# Reading an Interface: A Small Helical Binder on SdhE

SdhE is a small bacterial protein that helps attach the cofactor FAD to succinate dehydrogenase. The target here is an SdhE from Pseudomonadota, and the binder is a minibinder of 76 residues. Every structure below is a computed model, and whether each change helps, harms or leaves binding alone is likewise a computed judgement, not a laboratory measurement.

Target sequence: MRWRCRRGMRELDVLLERFARERLDTASTAERRAFERLLELPDPLLVEYLLRGGTPPDPELAQLITLILTPARRA

Starting binder sequence: MKISKKEAKKIAKKAYKYYKKGKKKKAKKYLKKEIKKYFKEDKSNKRIFLKVEKAIEKGFKFERLYILILVLFNKH

Computed backbone of the complex, before any changes:
């Protein structure tokens, strides 16, 4: 695995696309707004929160991060 | 009025193409036109346009741009 911003962004994009595919259609209004805000964060913060285990101070974002990291199990 | 994943990708690709060519005015006109297909209210159109424009100017990659479009265009 190559280490550069584009590689980290590919992993981020896979996680974000999975959430959009699996959960977005049934997401609450609050979850959609939180996801919208998450998408607007700088990439270093997204790496911290999605790939490095960091927790954002905003509790709605923190809860959404947990959902993104937890697959919907496709069942 | 939900946008499909295919349609969101199309919008992202075309807007990104215009911005990469330096055709910022064409990109803005195209985005406003597409947003009006899904949203009749001027307040919603403006909010969504500004968010998509900001993402493009920040250098969002294609994948993240179309996901943002999906989120913004598929309100419930």

## The site and the starting contacts

The site lies on helices of the target. Its nonpolar part includes Leu16, Leu24, Phe35, Leu39 and Leu46. Around these stand acidic residues, among them Asp13, Glu17, Asp25, Glu36, Glu40 and Asp43, while Arg21, Arg32 and Arg33 add patches of positive charge.

The starting binder meets this surface mostly with helix 4 and the loop before it. Binder Ile67, Leu68, Val71 and Leu72 supply nonpolar contacts, and binder Arg64 forms salt bridges with target Asp13 and Asp43. From helix 3, binder Lys51 pairs with target Glu36 and Glu40. From helix 1, binder Lys5 pairs with target Glu17 but also sits near target Arg21, which has the same charge. This design is the first incumbent, the design each trial must beat.

## Helix 4 and the loop before it

Trial 1 makes two replacements, F60H/L72K. In the incumbent, binder Phe60, in the loop, rests against target Leu39, and binder Leu72, on helix 4, lies against target Glu36. The double variant is predicted to weaken binding, so the incumbent stays. The model does not place the new side chains reliably, so their contacts cannot be read. Both replacements give up nonpolar surface, which may be the cost, but the trial cannot divide the blame.

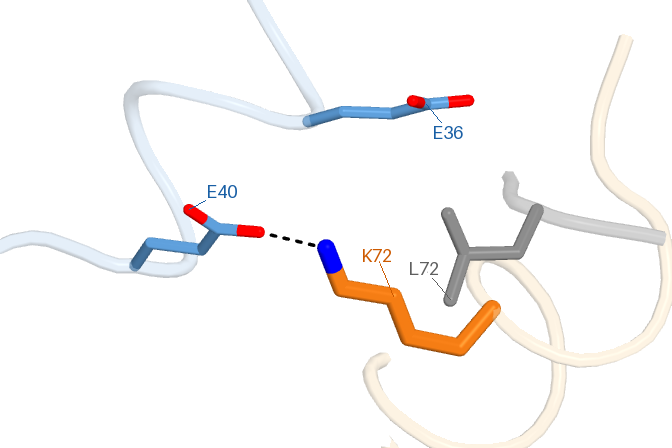
L72K in close-up, with the old side chain in gray, the new one in orange, and target residues Glu36 and Glu40 in blue. These views use one predicted model apiece and draw its polar contacts as dashes; the description keeps to bonds found in a majority of the models.

Trial 2 tests R64F/H76D. Binder Arg64 holds its two salt bridges, to target Asp13 and Asp43, and also covers part of target Leu39. Binder His76, at the chain's end, leans on target Arg32. The pair underperforms the incumbent by a wide margin in silico and is set aside. Again the variant's pose is too uncertain to interpret. Phenylalanine cannot form the salt bridges that arginine makes, a plausible source of loss, though the share due to Asp76 is unknown.

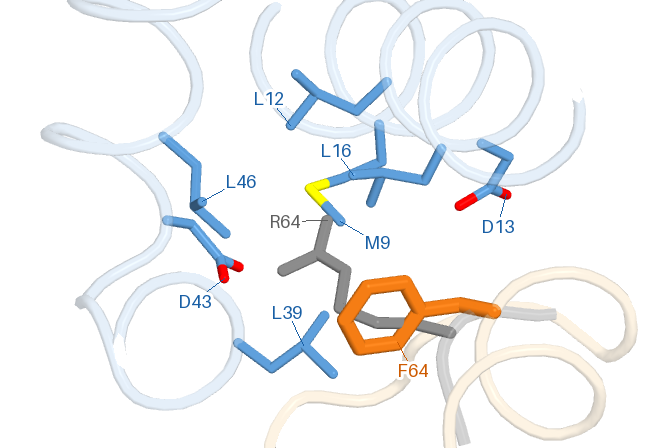
R64F in close-up, with target residues Met9, Leu12, Asp13, Leu16, Leu39, Asp43 and Leu46.

Trial 3 moves along helix 4 with L70N/V71T. Binder Leu70 only grazes target Leu24, whereas binder Val71 nestles against target Leu24, Phe35 and Glu36. The modelled interaction gets weaker, and the incumbent is retained. No dependable contacts can be assigned to Asn70 or Thr71. Both are more polar than the residues they replace, which probably suits the neighbourhood of Leu24 and Phe35 less well, but the two effects are not separated.

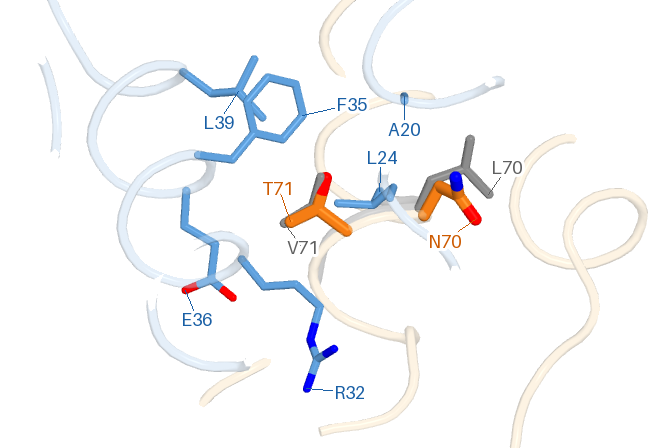
V71T and L70N in close-up, with target residues Ala20, Leu24, Arg32, Phe35, Glu36 and Leu39.

## Position 67 and its neighbours

Trial 4 is a single replacement, I67L. Binder Ile67 sits on helix 4 against target Leu16, Glu17, Phe35 and Leu39. The replacement is predicted to strengthen binding, and the I67L design becomes the incumbent. Leu67 keeps its contacts with Leu16, Glu17 and Leu39 but gives up Phe35. Elsewhere, binder Phe60 now also reaches target Glu40, binder Lys61 forms a salt bridge with target Asp13, and binder Tyr66 hydrogen-bonds to target Glu17. Since leucine and isoleucine are equally nonpolar and similar in size, the gain probably comes from side-chain shape and these neighbouring contacts.

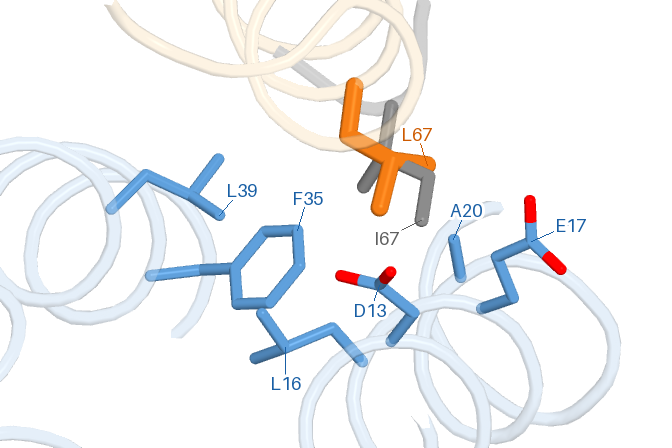
I67L in close-up, with target residues Asp13, Leu16, Glu17, Ala20, Phe35 and Leu39.

Trial 5 combines F60H/E63T. Binder Phe60 rests against target Leu39 and Glu40; binder Glu63, at the start of helix 4, touches target Asp13 despite sharing its negative charge. The double variant performs about as well as the incumbent in silico, and the incumbent is kept. The His60 side chain hydrogen-bonds to the backbone of Leu39 and still touches Glu40, while Thr63 hydrogen-bonds to Asp13 and lies against both Asp13 and Glu17. In exchange, binder Lys61 loses its salt bridge to Asp13 and binder Val71 its contact with Glu36. Gains and losses may simply balance.

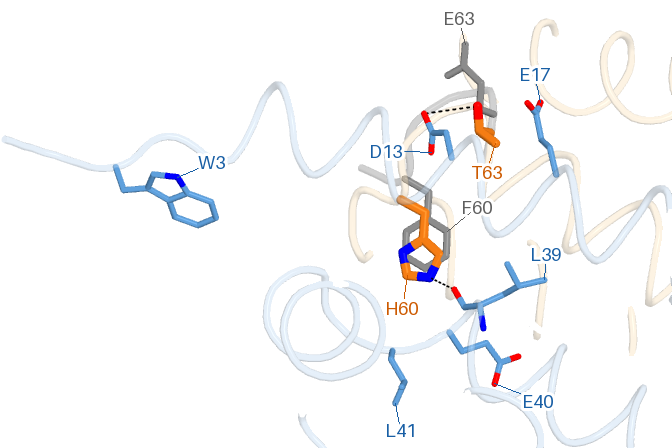
E63T and F60H in close-up, with target residues Trp3, Asp13, Glu17, Leu39, Glu40 and Leu41.

Trial 6 is Y66K. Binder Tyr66, on helix 4, both hydrogen-bonds to target Glu17 and rests against it. The lysine variant is predicted to weaken binding and is not carried forward. Lys66 makes no lasting contact with the target, even though its positive charge could in principle attract Glu17. The loss of tyrosine's contacts is the likeliest explanation.

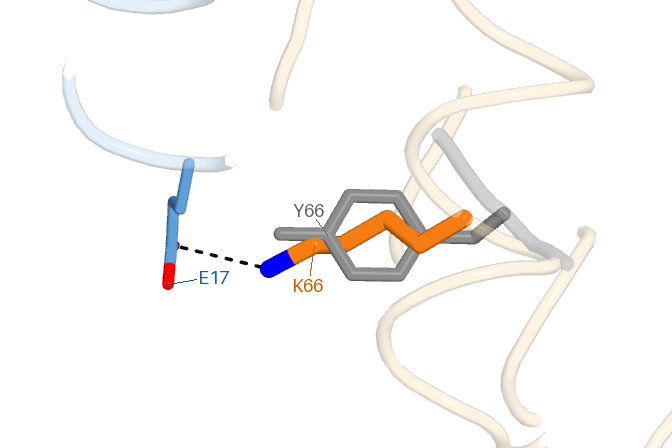
Y66K in close-up, with target residue Glu17.

## The surface around Leu39

Trial 7 pairs A55Q/K61S. Binder Ala55, on helix 3, has no lasting contact with the target, while binder Lys61, in the loop, holds its salt bridge to target Asp13. The variant underperforms in silico, leaving the incumbent in place. Ser61 replaces the salt bridge with a hydrogen bond to Asp13, and Gln55 just grazes target Leu39. Binder Phe60 loses Leu39 and Glu40, and binder Lys2 loses a salt bridge to target Asp25. Serine's lack of charge may contribute, but the two replacements are not told apart here.

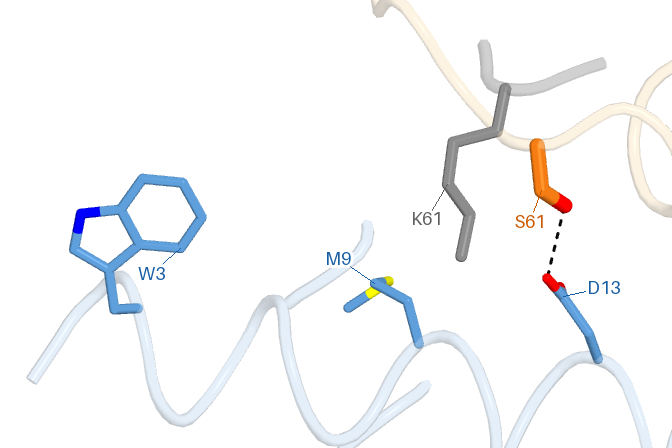
K61S in close-up, with target residues Trp3, Met9 and Asp13.

Trial 8 places a much larger side chain on helix 4, L68W. Binder Leu68 lies against target Leu39. The modelled interaction gets much weaker, and the incumbent stands. Yet Trp68 touches more of the target than leucine did, reaching Glu36 and Glu40 as well as Leu39. Binder Lys5 also gains a salt bridge to target Asp25, while Lys2 loses its own to the same residue, and Phe60 lets go of Leu39 and Glu40. Tryptophan's bulk probably disturbs its surroundings more than its added contacts repay.

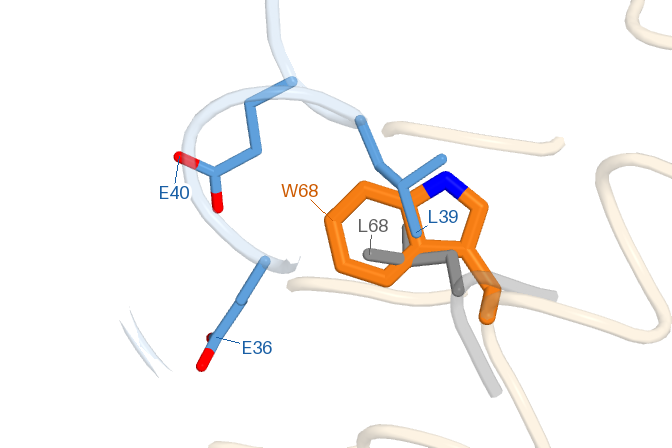
L68W in close-up, with target residues Glu36, Leu39 and Glu40.

Trial 9 returns to the same leucine with L68E, which would set a negative charge where binder Leu68 meets target Leu39. This variant, too, is predicted to weaken binding severely, and it is dropped. Its contacts cannot be read with confidence. A charged side chain is a poor partner for leucine, and the acidic Glu36 and Glu40 nearby probably make it less welcome still.

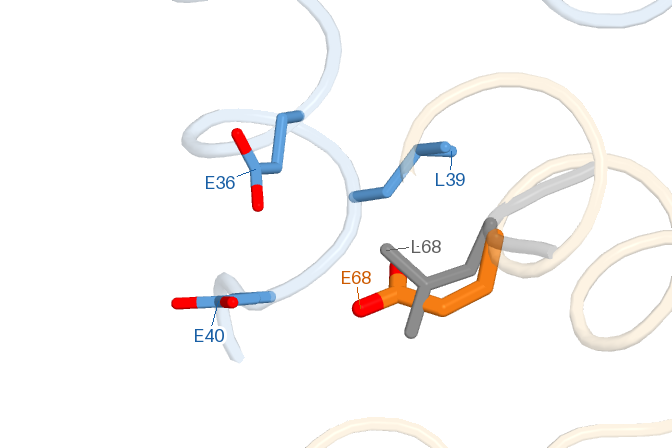
L68E in close-up, with target residues Glu36, Leu39 and Glu40.

## The start of helix 1

Trial 10 is K5M. By this stage binder Lys5 has no lasting contact with the target in the incumbent. The methionine variant outperforms that design in silico and becomes the new incumbent. Met5 rests against target Arg21. An uncharged side chain can lie beside arginine without the repulsion a lysine would bring, which likely accounts for the gain.

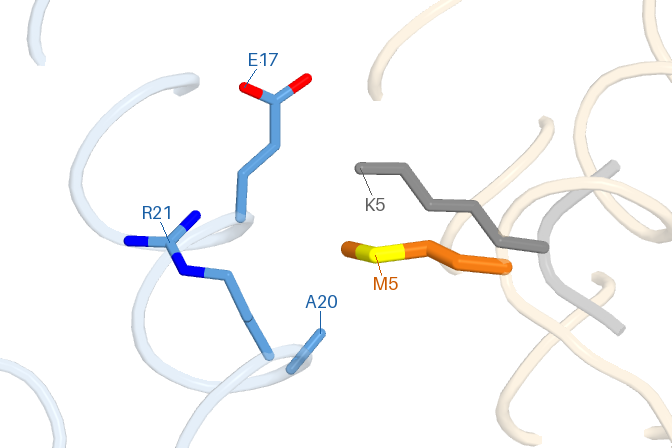
K5M in close-up, with target residues Glu17, Ala20 and Arg21.

## Arg64 and the centre of helix 4

Trial 11 is R64Y. Binder Arg64 now forms a salt bridge with target Asp43 and lies against target Leu39 and Leu46. Tyrosine at this position is predicted to weaken binding, and the incumbent remains. Tyr64 meets Leu16 and Leu46 but has no charge to pair with Asp43, a likely reason for the loss. Binder Met5 gains contact with target Glu17, whereas binder Tyr66 loses it. The salt bridges from binder Arg47 to target Glu36 and from binder Lys51 to target Glu40 also disappear.

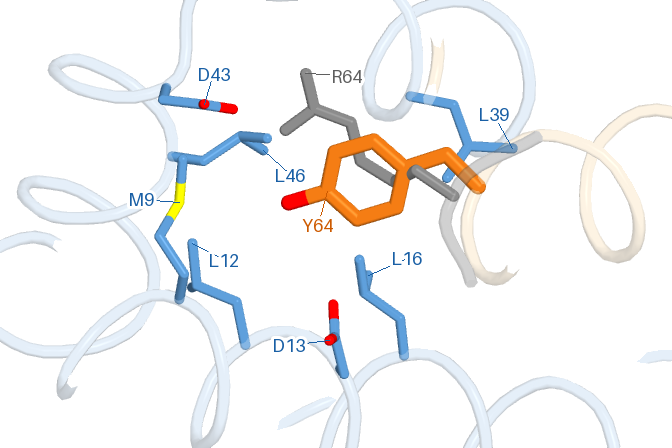
R64Y in close-up, with target residues Met9, Leu12, Asp13, Leu16, Leu39, Asp43 and Leu46.

Trial 12 repeats that replacement alongside a second, R64Y/L67W. Binder Leu67 lies against target Leu16, Glu17 and Leu39. The double variant falls far behind the incumbent in silico and is rejected. Its pose is unreliable, so no new contacts can be described. Because Tyr64 alone costs less against the same incumbent, Trp67 probably adds harm, perhaps through its size.

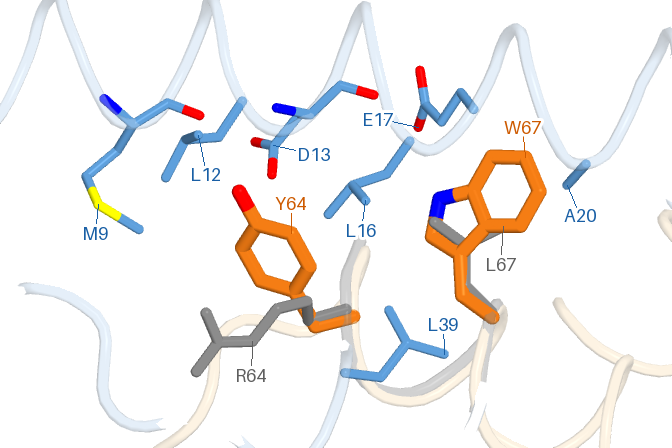
R64Y and L67W laid onto the earlier design's pose, with target residues Met9, Leu12, Asp13, Leu16, Glu17, Ala20 and Leu39.

## The two ends of the binder

Trial 13 is H76N. The side chain of binder His76 hydrogen-bonds to the backbone of target Asp25 and leans on target Arg32. The replacement leaves predicted binding essentially unchanged, and the incumbent is kept. Asn76 makes only slight contact with Ala27 and Arg32. The contacts that vanish therefore seem to count for little in the prediction.

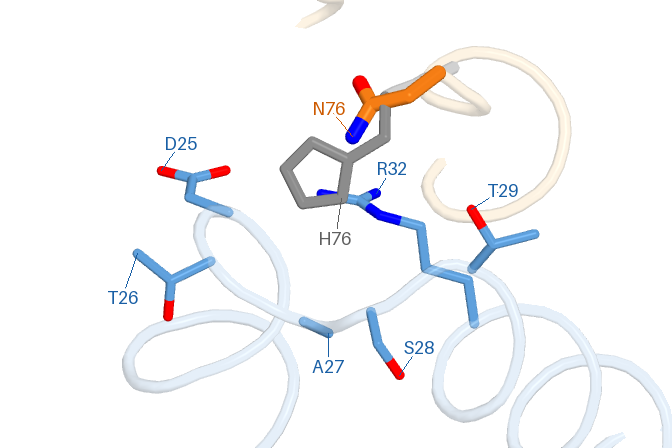
H76N in close-up, with target residues Asp25, Thr26, Ala27, Ser28, Thr29 and Arg32.

Trial 14 joins K9R/K75L. Binder Lys9, on helix 1, has no lasting contact, and binder Lys75, near the end of helix 4, just brushes target Arg32. The modelled interaction gets stronger, and this design takes over as the incumbent. Arg9 forms a salt bridge with target Glu17, and Leu75 settles against target Arg32 and Arg33. Met5 now touches Glu17, while Tyr66 loses both its hydrogen bond and its contact there. Removing a positive charge beside two arginines plausibly helps, but the trial does not show which replacement matters more.

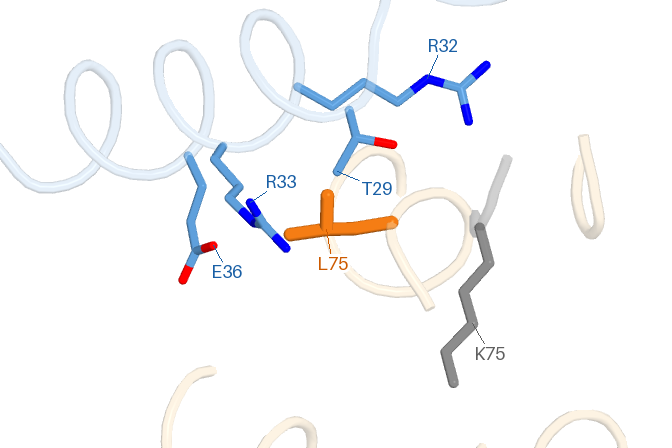
K75L in close-up, with target residues Thr29, Arg32, Arg33 and Glu36.

## The loop, the N-terminus and helix 3

Trial 15 isolates F60H. In the current incumbent, binder Phe60 rests against target Leu39. Histidine alone underperforms in silico, and the incumbent holds. His60 touches Glu40 instead of Leu39, so the loss of a nonpolar contact is the probable cause.

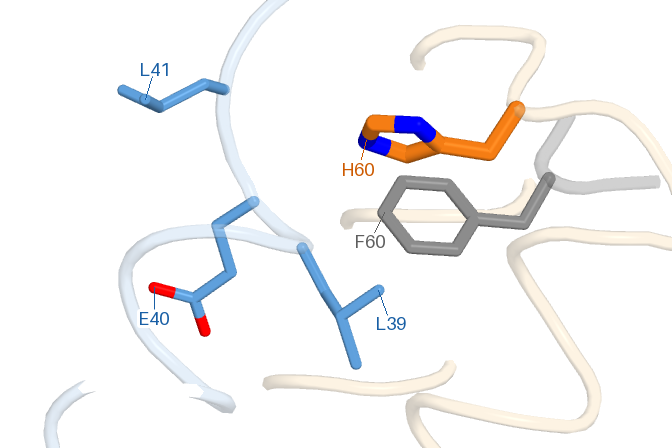
F60H in close-up, with target residues Leu39, Glu40 and Leu41.

Trial 16 tests M1R/R9K. Binder Met1 lies against target Asp25, and binder Arg9 holds its salt bridge to target Glu17. The pair is predicted to weaken binding, and the incumbent is unchanged. Lys9 preserves the salt bridge, and Tyr66 regains its hydrogen bond and contact with Glu17, but Arg1 finds no lasting partner. The lost Met1 contact may explain the result, though a cost from Lys9 cannot be excluded.

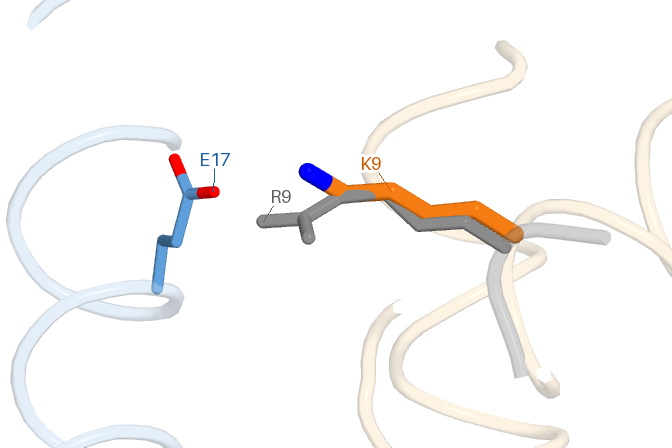
R9K in close-up, with target residue Glu17.

Trial 17 isolates A55Q. Binder Ala55 still has no lasting contact with the target. Glutamine is predicted to weaken binding, and the incumbent stays. Gln55 grazes target Leu39 and Glu40, while Met5 loses Glu17 and Lys61 loses its salt bridge to Asp13. A larger polar side chain seems to disturb this spot without earning a firm contact.

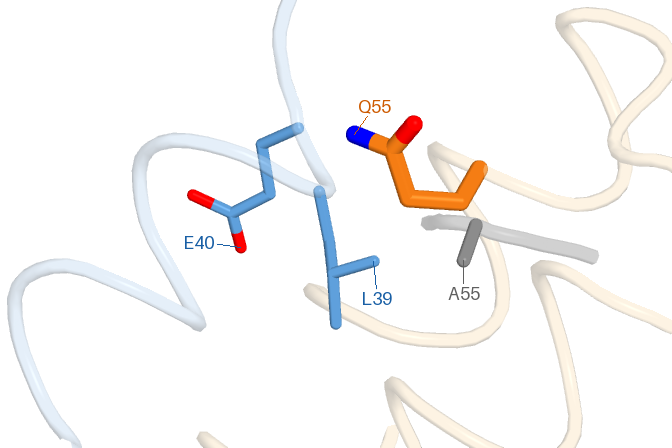
A55Q in close-up, with target residues Leu39 and Glu40.

## The final design

The best design overall is the one from Trial 14, carrying I67L/K5M/K9R/K75L. It is predicted to bind far more strongly than the starting binder.

Final binder sequence: MKISMKEARKIAKKAYKYYKKGKKKKAKKYLKKEIKKYFKEDKSNKRIFLKVEKAIEKGFKFERLYLLILVLFNLH

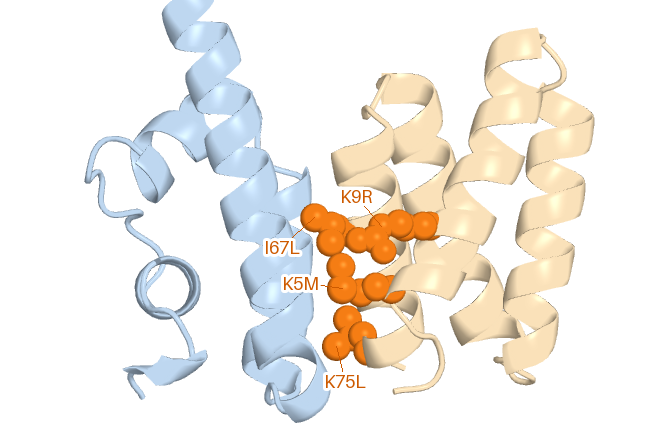
The whole final complex, with the target in pale blue, the binder in pale orange, and the side chains that differ from the start as orange spheres.

## What this target wants from a binder

The predictions favor a nonpolar core on helix 4, centred on target Leu39. Position 68 favors leucine: both tryptophan and glutamate are strongly disfavored. Position 67 favors leucine over isoleucine, and tryptophan looks unpromising, though it is tested only beside Tyr64. Phenylalanine is favored at position 60; histidine alone is worse, although it breaks even when paired with Thr63. Nonpolar residues also appear preferable at positions 70, 71 and 72, but these are tested only in pairs.

Around that core, the predictions favor positive charge facing the target's acids. Arg64 beats tyrosine, and phenylalanine fares badly there in a combined trial. Lys61 opposite Asp13 and Arg9 opposite Glu17 fit the same pattern, with less certainty because neither is tested alone. Tyr66 is preferred to lysine when it touches Glu17, a contact the final design no longer has.

Near the target's arginines, uncharged side chains look better: methionine at position 5, and probably leucine at position 75. Position 55 favors small alanine over glutamine, while position 76 tolerates asparagine. The predictions advise against bulk or negative charge at the Leu39 contact, and against assuming that more contacts mean stronger binding.